Redesigning a nanobody against a bacterial RNA-binding protein

The starting design is a nanobody (VHH) modelled against a largely helical surface of a bacterial RNA-binding protein, which it meets with all three CDR loops and part of its framework.

Target sequence: MKKIRRKLKRPVALGEILQDVLRASKIDINLEMVKLCDLWDNTVGPVIARNAQPGAIKGGLLVVHVSGASWMHHLQFEKEELIQKLNDALGKAAISDMRFKIGRL

Starting nanobody: QVQLVESGGGSVQAGGSLRLSCAASGYTSSISLMAWFRQAPGKGDERVAVIYIKRGITNYADSVKGRFTISQDNAKNTVYLQMNSLKPEDTALYYCASVIFYPGGGDEANWGQGTQVTVSS

Here is the predicted structure of the unmutated complex.
Amino acid sequence: MKKIRRKLKRPVALGEILQDVLRASKIDINLEMVKLCDLWDNTVGPVIARNAQPGAIKGGLLVVHVSGASWMHHLQFEKEELIQKLNDALGKAAISDMRFKIGRL
Amino acid sequence: QVQLVESGGGSVQAGGSLRLSCAASGYTSSISLMAWFRQAPGKGDERVAVIYIKRGITNYADSVKGRFTISQDNAKNTVYLQMNSLKPEDTALYYCASVIFYPGGGDEANWGQGTQVTVSS
Repeated sequence: MKKIRRKLKRPVALGEILQDVLRASKIDINLEMVKLCDLWDNTVGPVIARNAQPGAIKGGLLVVHVSGASWMHHLQFEKEELIQKLNDALGKAAISDMRFKIGRL
Repeated sequence: QVQLVESGGGSVQAGGSLRLSCAASGYTSSISLMAWFRQAPGKGDERVAVIYIKRGITNYADSVKGRFTISQDNAKNTVYLQMNSLKPEDTALYYCASVIFYPGGGDEANWGQGTQVTVSS
């Protein structure tokens, strides 16, 4: 059917192809943030997803926007477990810490 | 697997417009993002525009900002590239790609065959 890529002459891992493609040119896209946003709801579950959404990731710090103070307090107790689940979903240890902010989801 | 078919290419004079379409079929409900790339003769690939399907977030190469617009029609599993104010340097084979992210890795990319855009001065 359709070809994956017509320009490459040598075999490369699909993940490397995706990162090269997404990092080519001057488009500033954080691949880890894109993948995290895509997988969030299924990784943290629907209850958390309705009340918390990822906002930014930089230097291993994930900023998460939460719907209110009760959710901020609740997620502080689950922080380490969430980090483990999110890193498992990303397939690497991209997140080392989380910070929560009340904000629009 | 995802199959991608591009259309809408052709020849146009500088200053003109074209709209490209990339129709996806197959496992389309899992697509995370779609992107337009171009390959000019004798040059490498350039990422032109990206749309994150779930959130509708878009990004553009500096060379096309303000002239090109990527958009989606979720009901038809199709993304579009509206190209305005075309320049001869926009001449290229335009092709689209789809990306599916999987938990734990094994992300998938699919590519179309492309549609030629030729801009004459």

All structures here are predicted, and each verdict on binding is computed from them, not measured. Residues are numbered sequentially along each chain, not by an antibody scheme.

In CDR3, Val99 and Ala109 rest on target Leu18, while Phe101 lies against target Leu31, Val34, Lys35 and Asp38. Target Lys35 also pairs with binder Asp107 and hydrogen bonds to the backbone of binder Tyr102. CDR1 and CDR2 both reach target Asp38, and framework residues Phe37 and Trp111 cover target Val21. Each variant is built from, and compared with, the best design so far, called the template.

The replacement p.Asp107Glu lengthens the side chain that forms a salt bridge with target Lys35. Predicted binding is reduced, and no reliable pose emerges. Since the charge is preserved, the bridge may depend on the shorter reach of aspartate.

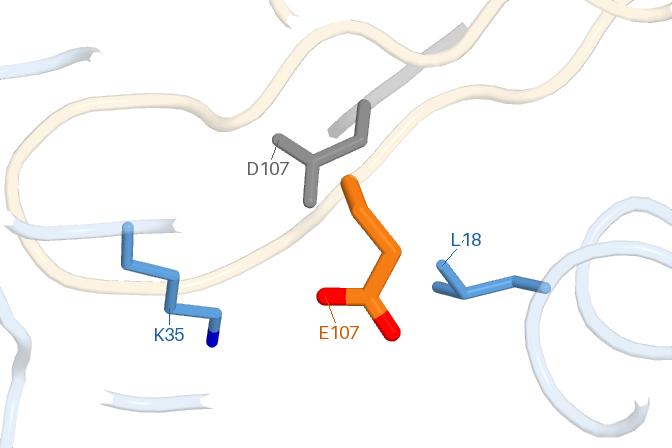
The site of p.Asp107Glu, with the old side chain in gray, the new one in orange, and target Leu18 and Lys35 in blue. Each close-up shows one of several predicted models, with close polar atoms joined by dashes; some don't hold up in repeat predictions, and the text doesn't count them.

In p.Arg55Lys + p.Glu108Pro + p.Ala109Leu, the old arginine touches target Cys37 and hydrogen bonds to Gln53, the glutamate has no consistent partner, and the alanine meets target Leu18. Computed binding goes down. The nanobody's placement is uncertain, and no single replacement can be blamed.

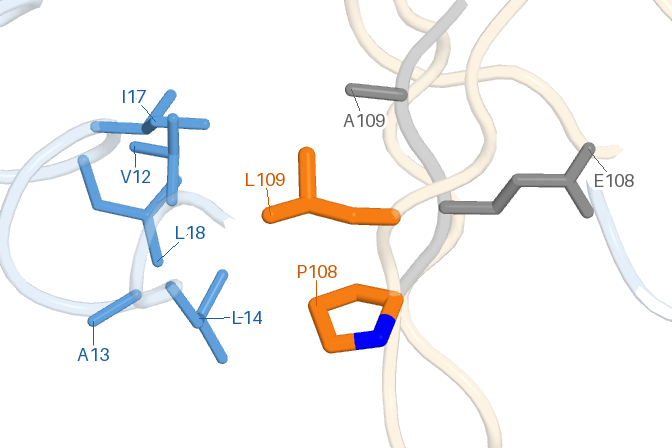
The replacements p.Glu108Pro + p.Ala109Leu, with target Val12, Ala13, Leu14, Ile17 and Leu18.

The variant p.Val99Leu + p.Pro103Tyr alters residues resting on target Leu18 and Leu39, respectively. It is a better predicted binder and becomes the template. Leu99 stays on target Leu18, while Tyr103 lies against target Asp88 and Ala89. The pose shifts: Tyr52 gains target Ile29, Trp111 leaves target Val21, and Gly104 loses its backbone bond to target Asp88. The larger side chains may fill the interface better, though their contributions cannot be separated.

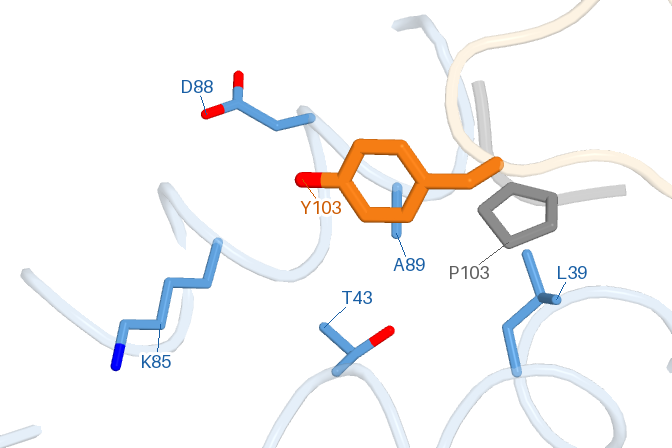
The site of p.Pro103Tyr, with target Leu39, Thr43, Lys85, Asp88 and Ala89.

With p.Tyr52Asn + p.Gly104Val, the changes fall on a ring covering target Ile29 and Val34 and a glycine bonded to the backbone of target Ala89. Predicted binding is greatly reduced, with no dependable pose. Asparagine may be too polar for that patch, or valine may strain the loop.

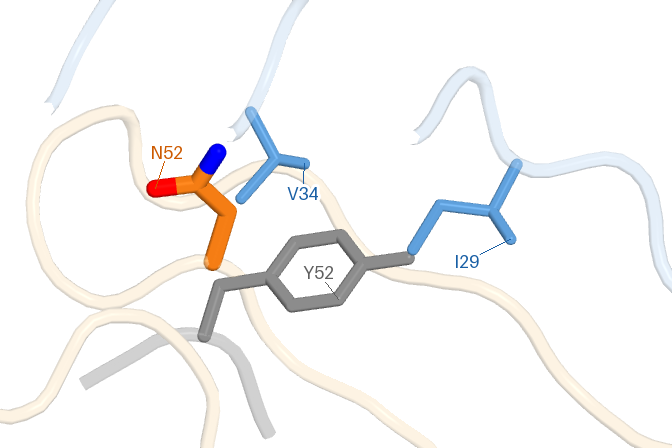
The replacement p.Tyr52Asn beside target Ile29 and Val34.

In p.Ser32Arg + p.Asn59Lys + p.Phe101Tyr, the original serine hydrogen bonds to target Asp38, the asparagine touches target Ile27, and the phenylalanine lies on target Val34 and Lys35. Computed binding drops sharply, and the complex is poorly defined. All three side chains grow, so crowding is plausible.

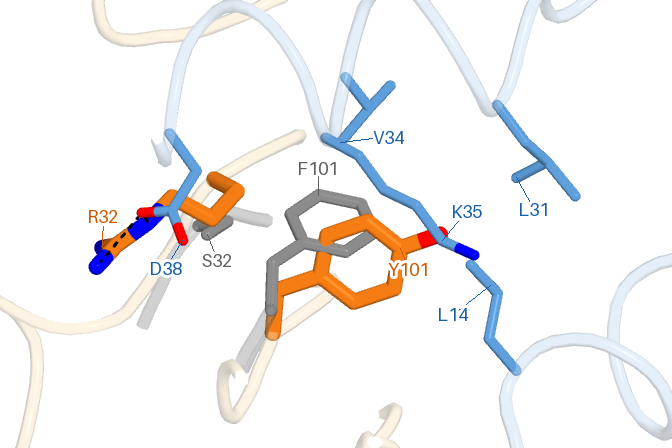
The replacements p.Ser32Arg + p.Phe101Tyr, with target Leu31, Val34, Lys35 and Asp38.

The pair p.Lys54Arg + p.Tyr103Val changes a lysine that now contacts and forms a salt bridge with target Asp38, and the ring on target Asp88 and Ala89. This is a poorer predicted binder. Arg54 keeps the bridge but not the packing, and Val103 touches target Leu39 and Ala89 but not Asp88. Either lost contact could matter.

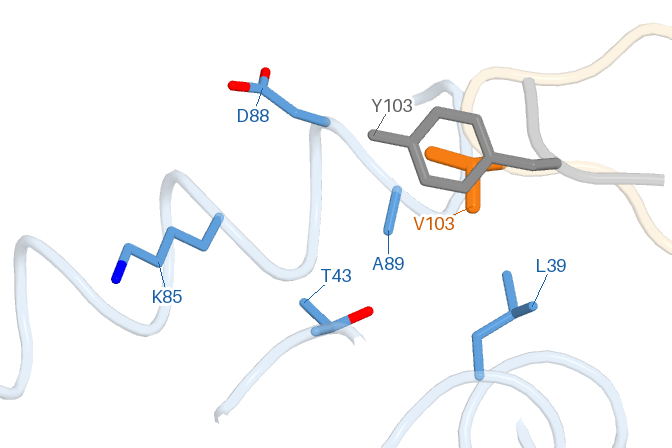
The site of p.Tyr103Val, with target Leu39, Asp88 and Ala89.

In p.Leu99Asp + p.Phe101Ile + p.Gly105Ser, the outgoing leucine sits on target Leu18, the phenylalanine sits on target Val34 and Lys35, and the glycine grazes target Lys35 and Ala89 to Gly91. Predicted binding is much reduced, leaving no trustworthy pose. A charge beside a hydrophobic surface and the missing ring are both possible causes.

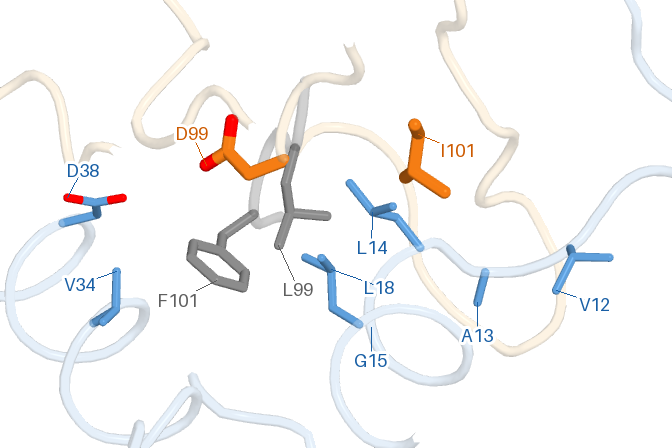
The replacements p.Leu99Asp + p.Phe101Ile laid onto the template's pose, with target Leu18, Val34 and Asp38.

The variant p.Tyr52Val + p.Tyr102Val + p.Ala109Glu replaces the ring on target Ile29 and Val34, a residue whose backbone bonds to target Lys35, and an alanine now only brushing target Val12 to Leu14. Computed binding goes up, and all three replacements are carried forward. In a shifted pose, Val52 keeps target Val34, Val102 keeps the backbone bond, and Lys54 stops packing against target Asp38. Glu109 lies against target Glu16 and Leu18 and hydrogen bonds to the backbone of target Ile17, Leu18 and Gln19. These three begin a helix, where free amide groups welcome a carboxylate. Such capping probably helps, although this variant does not isolate it.

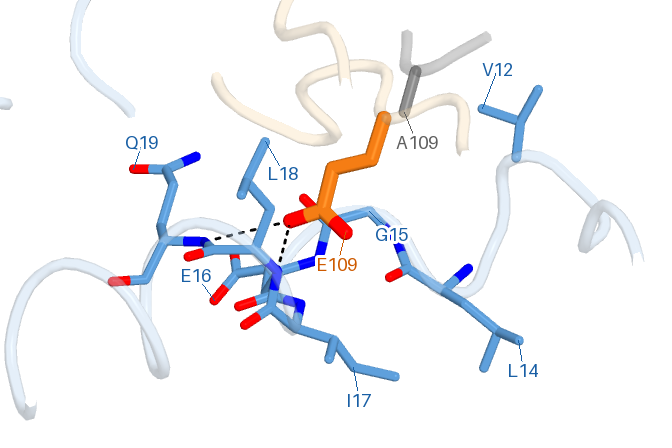
The site of p.Ala109Glu, with target Gly15 through Gln19.

In p.Arg55Tyr + p.Ser98Tyr + p.Gly105Arg, the old arginine contacts target Cys37, the serine skims target Leu18, and the glycine skims target Lys35 and Ala89 to Gly91. Predicted binding is reduced. Tyr55 moves to target Ile29 and Val34, Tyr98 only grazes target Leu14, and Arg105 finds no lasting partner. The added bulk appears to gain little.

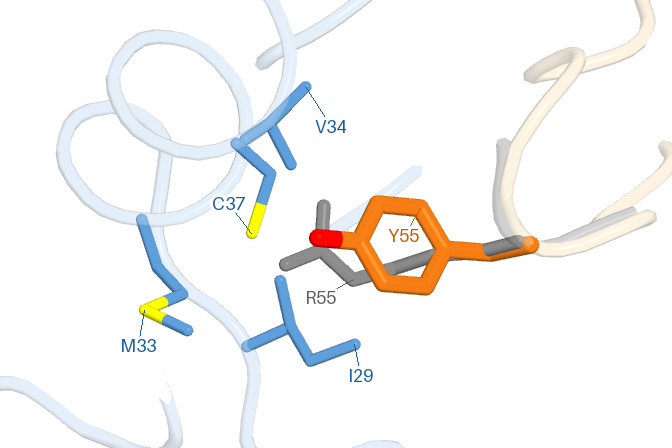
The replacement p.Arg55Tyr, with the template laid onto the new pose beside target Ile29, Met33, Val34 and Cys37.

The replacement p.Gly104Asn adds a side chain where the backbone bonds to target Ala89. Predicted binding is essentially unchanged, and the template keeps glycine. Asn104 makes main-chain bonds to both target Asp88 and Ala89, suggesting that this position works mainly through its backbone.

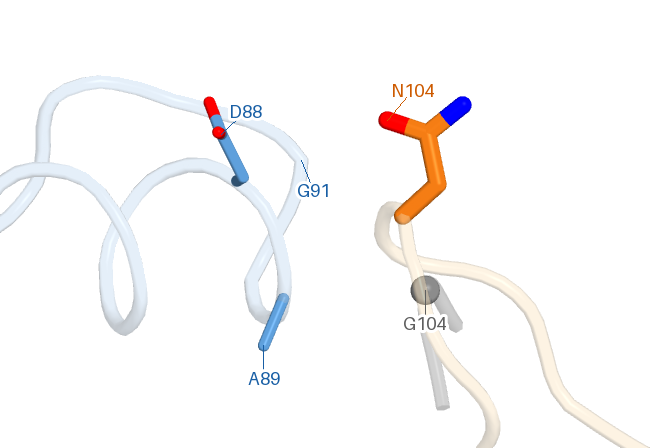
The site of p.Gly104Asn, with target Asp88, Ala89 and Gly91.

With p.Glu109Pro, the change falls on the glutamate bonded to the target backbone from Ile17 to Gln19. Computed binding goes down. Pro109 touches target Leu14 and Trp111 picks up target Pro11, but the hydrogen bonds are gone. This supports a role for the helix cap, though proline may also distort the loop.

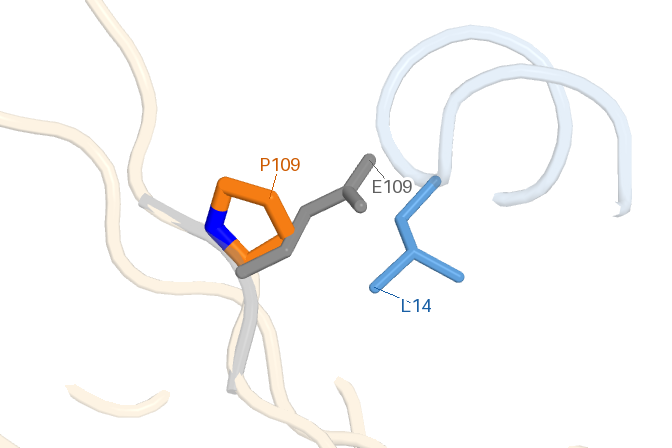
The replacement p.Glu109Pro, with the template laid onto the new pose beside target Leu14.

The pair p.Val52Pro + p.Tyr103Asp alters the valine on target Val34 and the ring on target Asp88 and Ala89. The result is a far poorer predicted binder that cannot be placed with confidence. Proline may disturb CDR2, and the new aspartate may repel target Asp88.

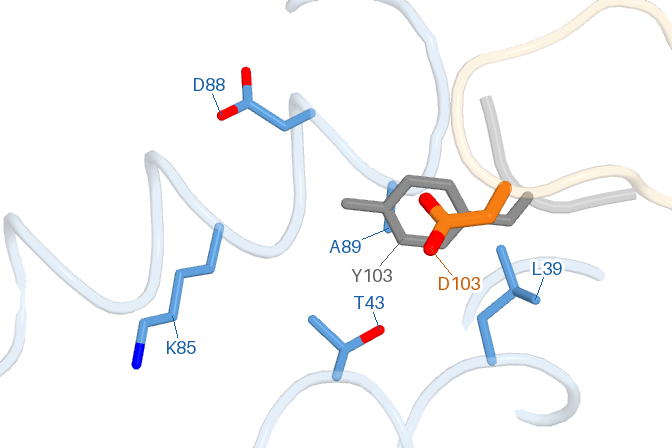
The site of p.Tyr103Asp, with target Leu39, Lys85, Asp88 and Ala89.

In p.Phe101Met, a flexible chain replaces the ring lying on target Val34 and Lys35. Predicted binding is greatly reduced, and the pose is unresolved. Methionine is also hydrophobic, so the site seems to need the flat, rigid shape of phenylalanine.

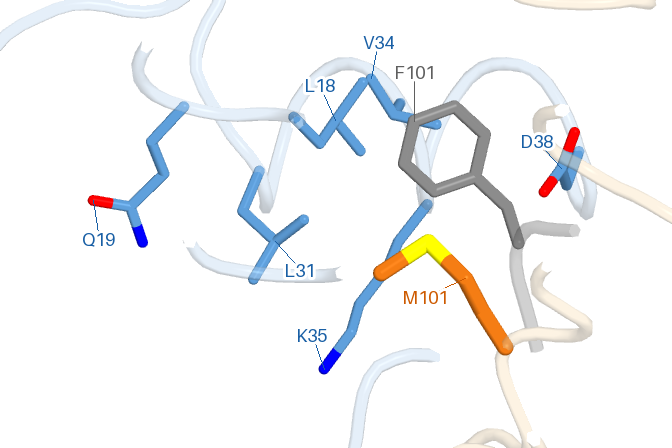
The site of p.Phe101Met, with target Leu31, Val34, Lys35 and Asp38.

The replacement p.Ser32Leu exchanges the hydroxyl bonded to target Asp38 for a larger, nonpolar group. Computed binding falls steeply. Leu32 contacts target Val34, Lys35 and Asp38, and the nanobody shifts: Ser30 bonds to target Asp38, Phe101 gains target Leu39 and Leu90, and Tyr103 leaves target Asp88 and Ala89. The new contacts apparently cannot make up for the arrangement they displace.

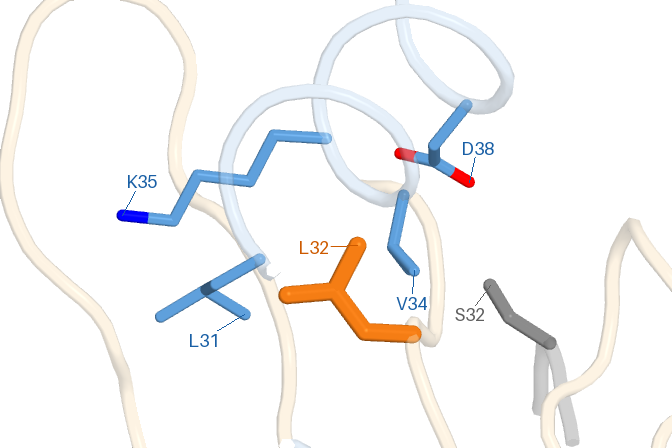
The replacement p.Ser32Leu beside target Leu31, Val34, Lys35 and Asp38.

The variant p.Val52Met lengthens the side chain resting on target Val34. It is a much poorer predicted binder. Met52 reaches target Leu18 and Leu22 as well as Val34, and in the altered pose binder Lys54 and Phe101 meet target Asp38. These contacts do not explain the loss, nor does size alone, since earlier templates accommodate tyrosine here.

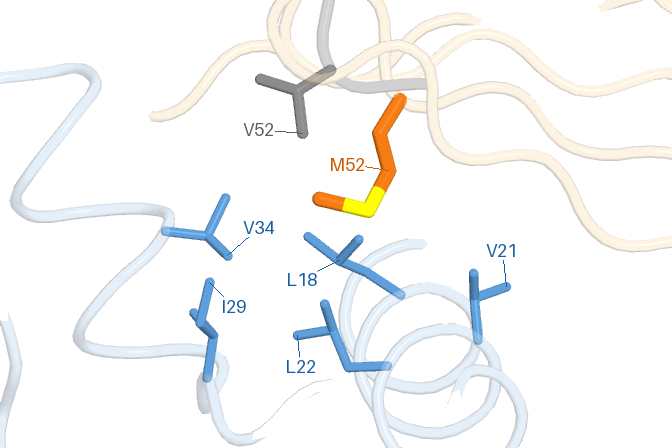
The site of p.Val52Met, with target Leu18, Val21, Leu22, Ile29 and Val34.

In p.Leu99Gly + p.Glu109Arg, the old leucine now lies against target Gln19, and the glutamate caps the same helix. Predicted binding is severely reduced, with no credible pose. Glycine offers no side chain for packing and arginine should suit a helix's positive end poorly, so either may contribute.

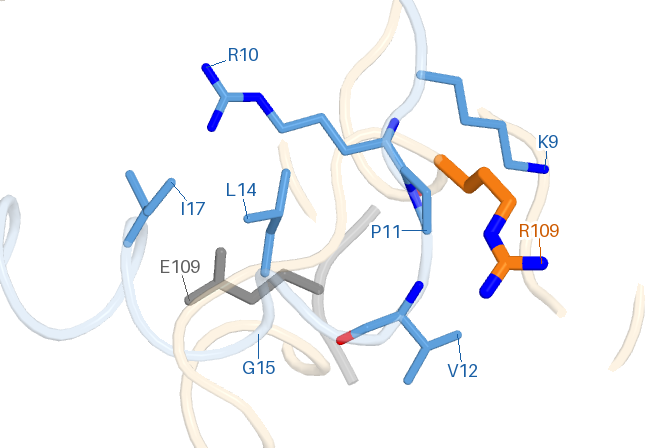
The replacement p.Glu109Arg laid onto the template's pose, with target Lys9 through Val12, Leu14, Gly15 and Ile17.

The variant p.Ser32Asp + p.Leu33Ser + p.Phe101Gln changes the serine bonded to target Asp38, a leucine lightly touching target Leu22 and Leu31, and the ring on target Val34 and Lys35. Computed binding goes far down, and the placement is unreliable. Repulsion from target Asp38 and loss of hydrophobic surface are plausible reasons.

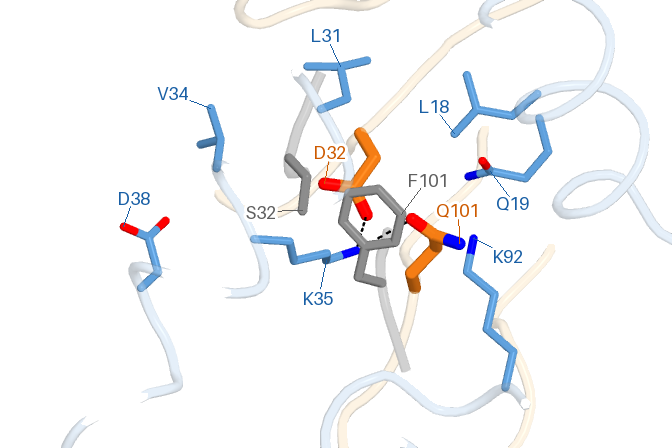
The replacements p.Ser32Asp + p.Phe101Gln, with target Leu31, Val34, Lys35 and Asp38.

The replacement p.Met34Ile alters a CDR1 residue with no regular target contact. Predicted binding is improved, and this becomes the template. Ile34 also stays clear of the target, but the pose shifts and framework Arg47 gains target Leu22. The effect is presumably indirect, perhaps through packing inside the nanobody.

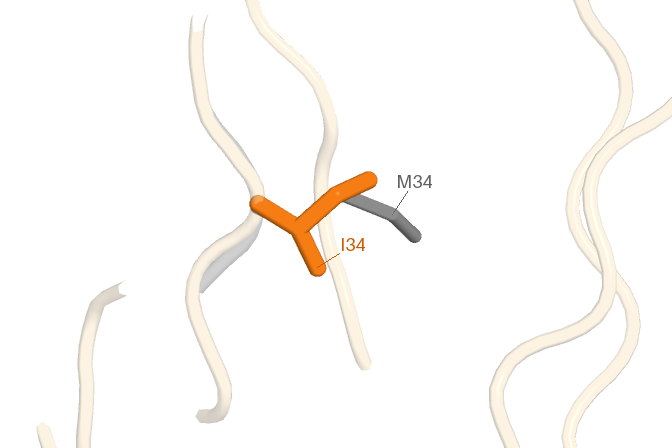
The site of p.Met34Ile, with no target residue near enough to draw.

In p.Val102Ala, the side chain shrinks on a residue whose backbone bonds to target Lys35. Computed binding stays about level, and the template retains valine. The bond persists and binder Tyr95 picks up target Arg5. The side chain at position 102 seems to matter little.

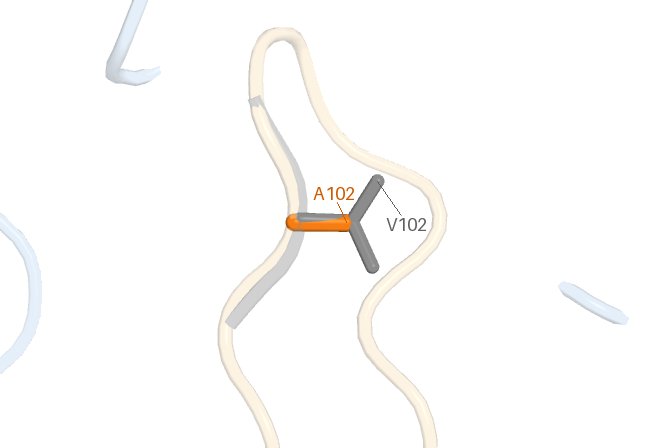
The site of p.Val102Ala, with no target residue within drawing range.

The best design overall is p.Met34Ile + p.Tyr52Val + p.Val99Leu + p.Tyr102Val + p.Pro103Tyr + p.Ala109Glu. It is a far better predicted binder than the starting nanobody, and its interface is modelled with confidence.

Final nanobody: QVQLVESGGGSVQAGGSLRLSCAASGYTSSISLIAWFRQAPGKGDERVAVIVIKRGITNYADSVKGRFTISQDNAKNTVYLQMNSLKPEDTALYYCASLIFVYGGGDEENWGQGTQVTVSS

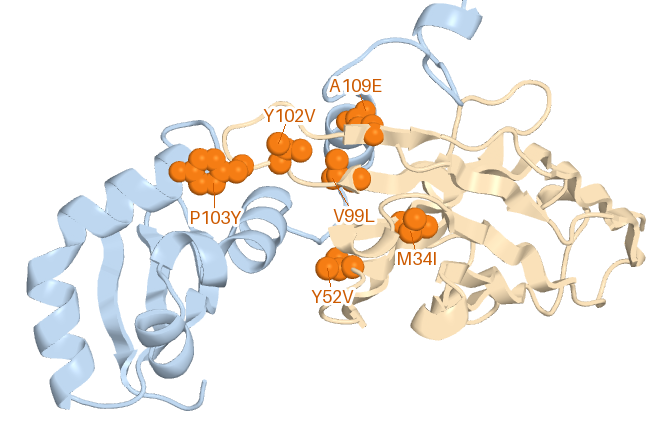
The final complex, with the target in pale blue, the binder in pale orange, and side chains that differ from the start as orange spheres.

The predictions favor a binder that holds target Leu31 to Asp38 with closely fitted side chains: phenylalanine at 101, a small hydrogen-bonding serine at 32, a short acid at 107, and valine at 52. They also favor glutamate at 109 to cap the helix beginning at target Ile17, and isoleucine at 34 away from the interface. Leu99 and Tyr103, supported as a pair, meet target Gln19 and the Asp88 and Ala89 patch, while framework Phe37, Arg47 and Trp111 cover the surface around target Leu18 and Leu22. Binder positions 102 and 104 bond through their backbones and allow some variation.

The predictions disfavor methionine at 52 or 101, leucine at 32, glutamate at 107 and proline at 109. Combined replacements also argue, less firmly, against acids at 32, 99 or 103 and a positive charge at 109. On this surface, extra contacts alone do not ensure better predicted binding.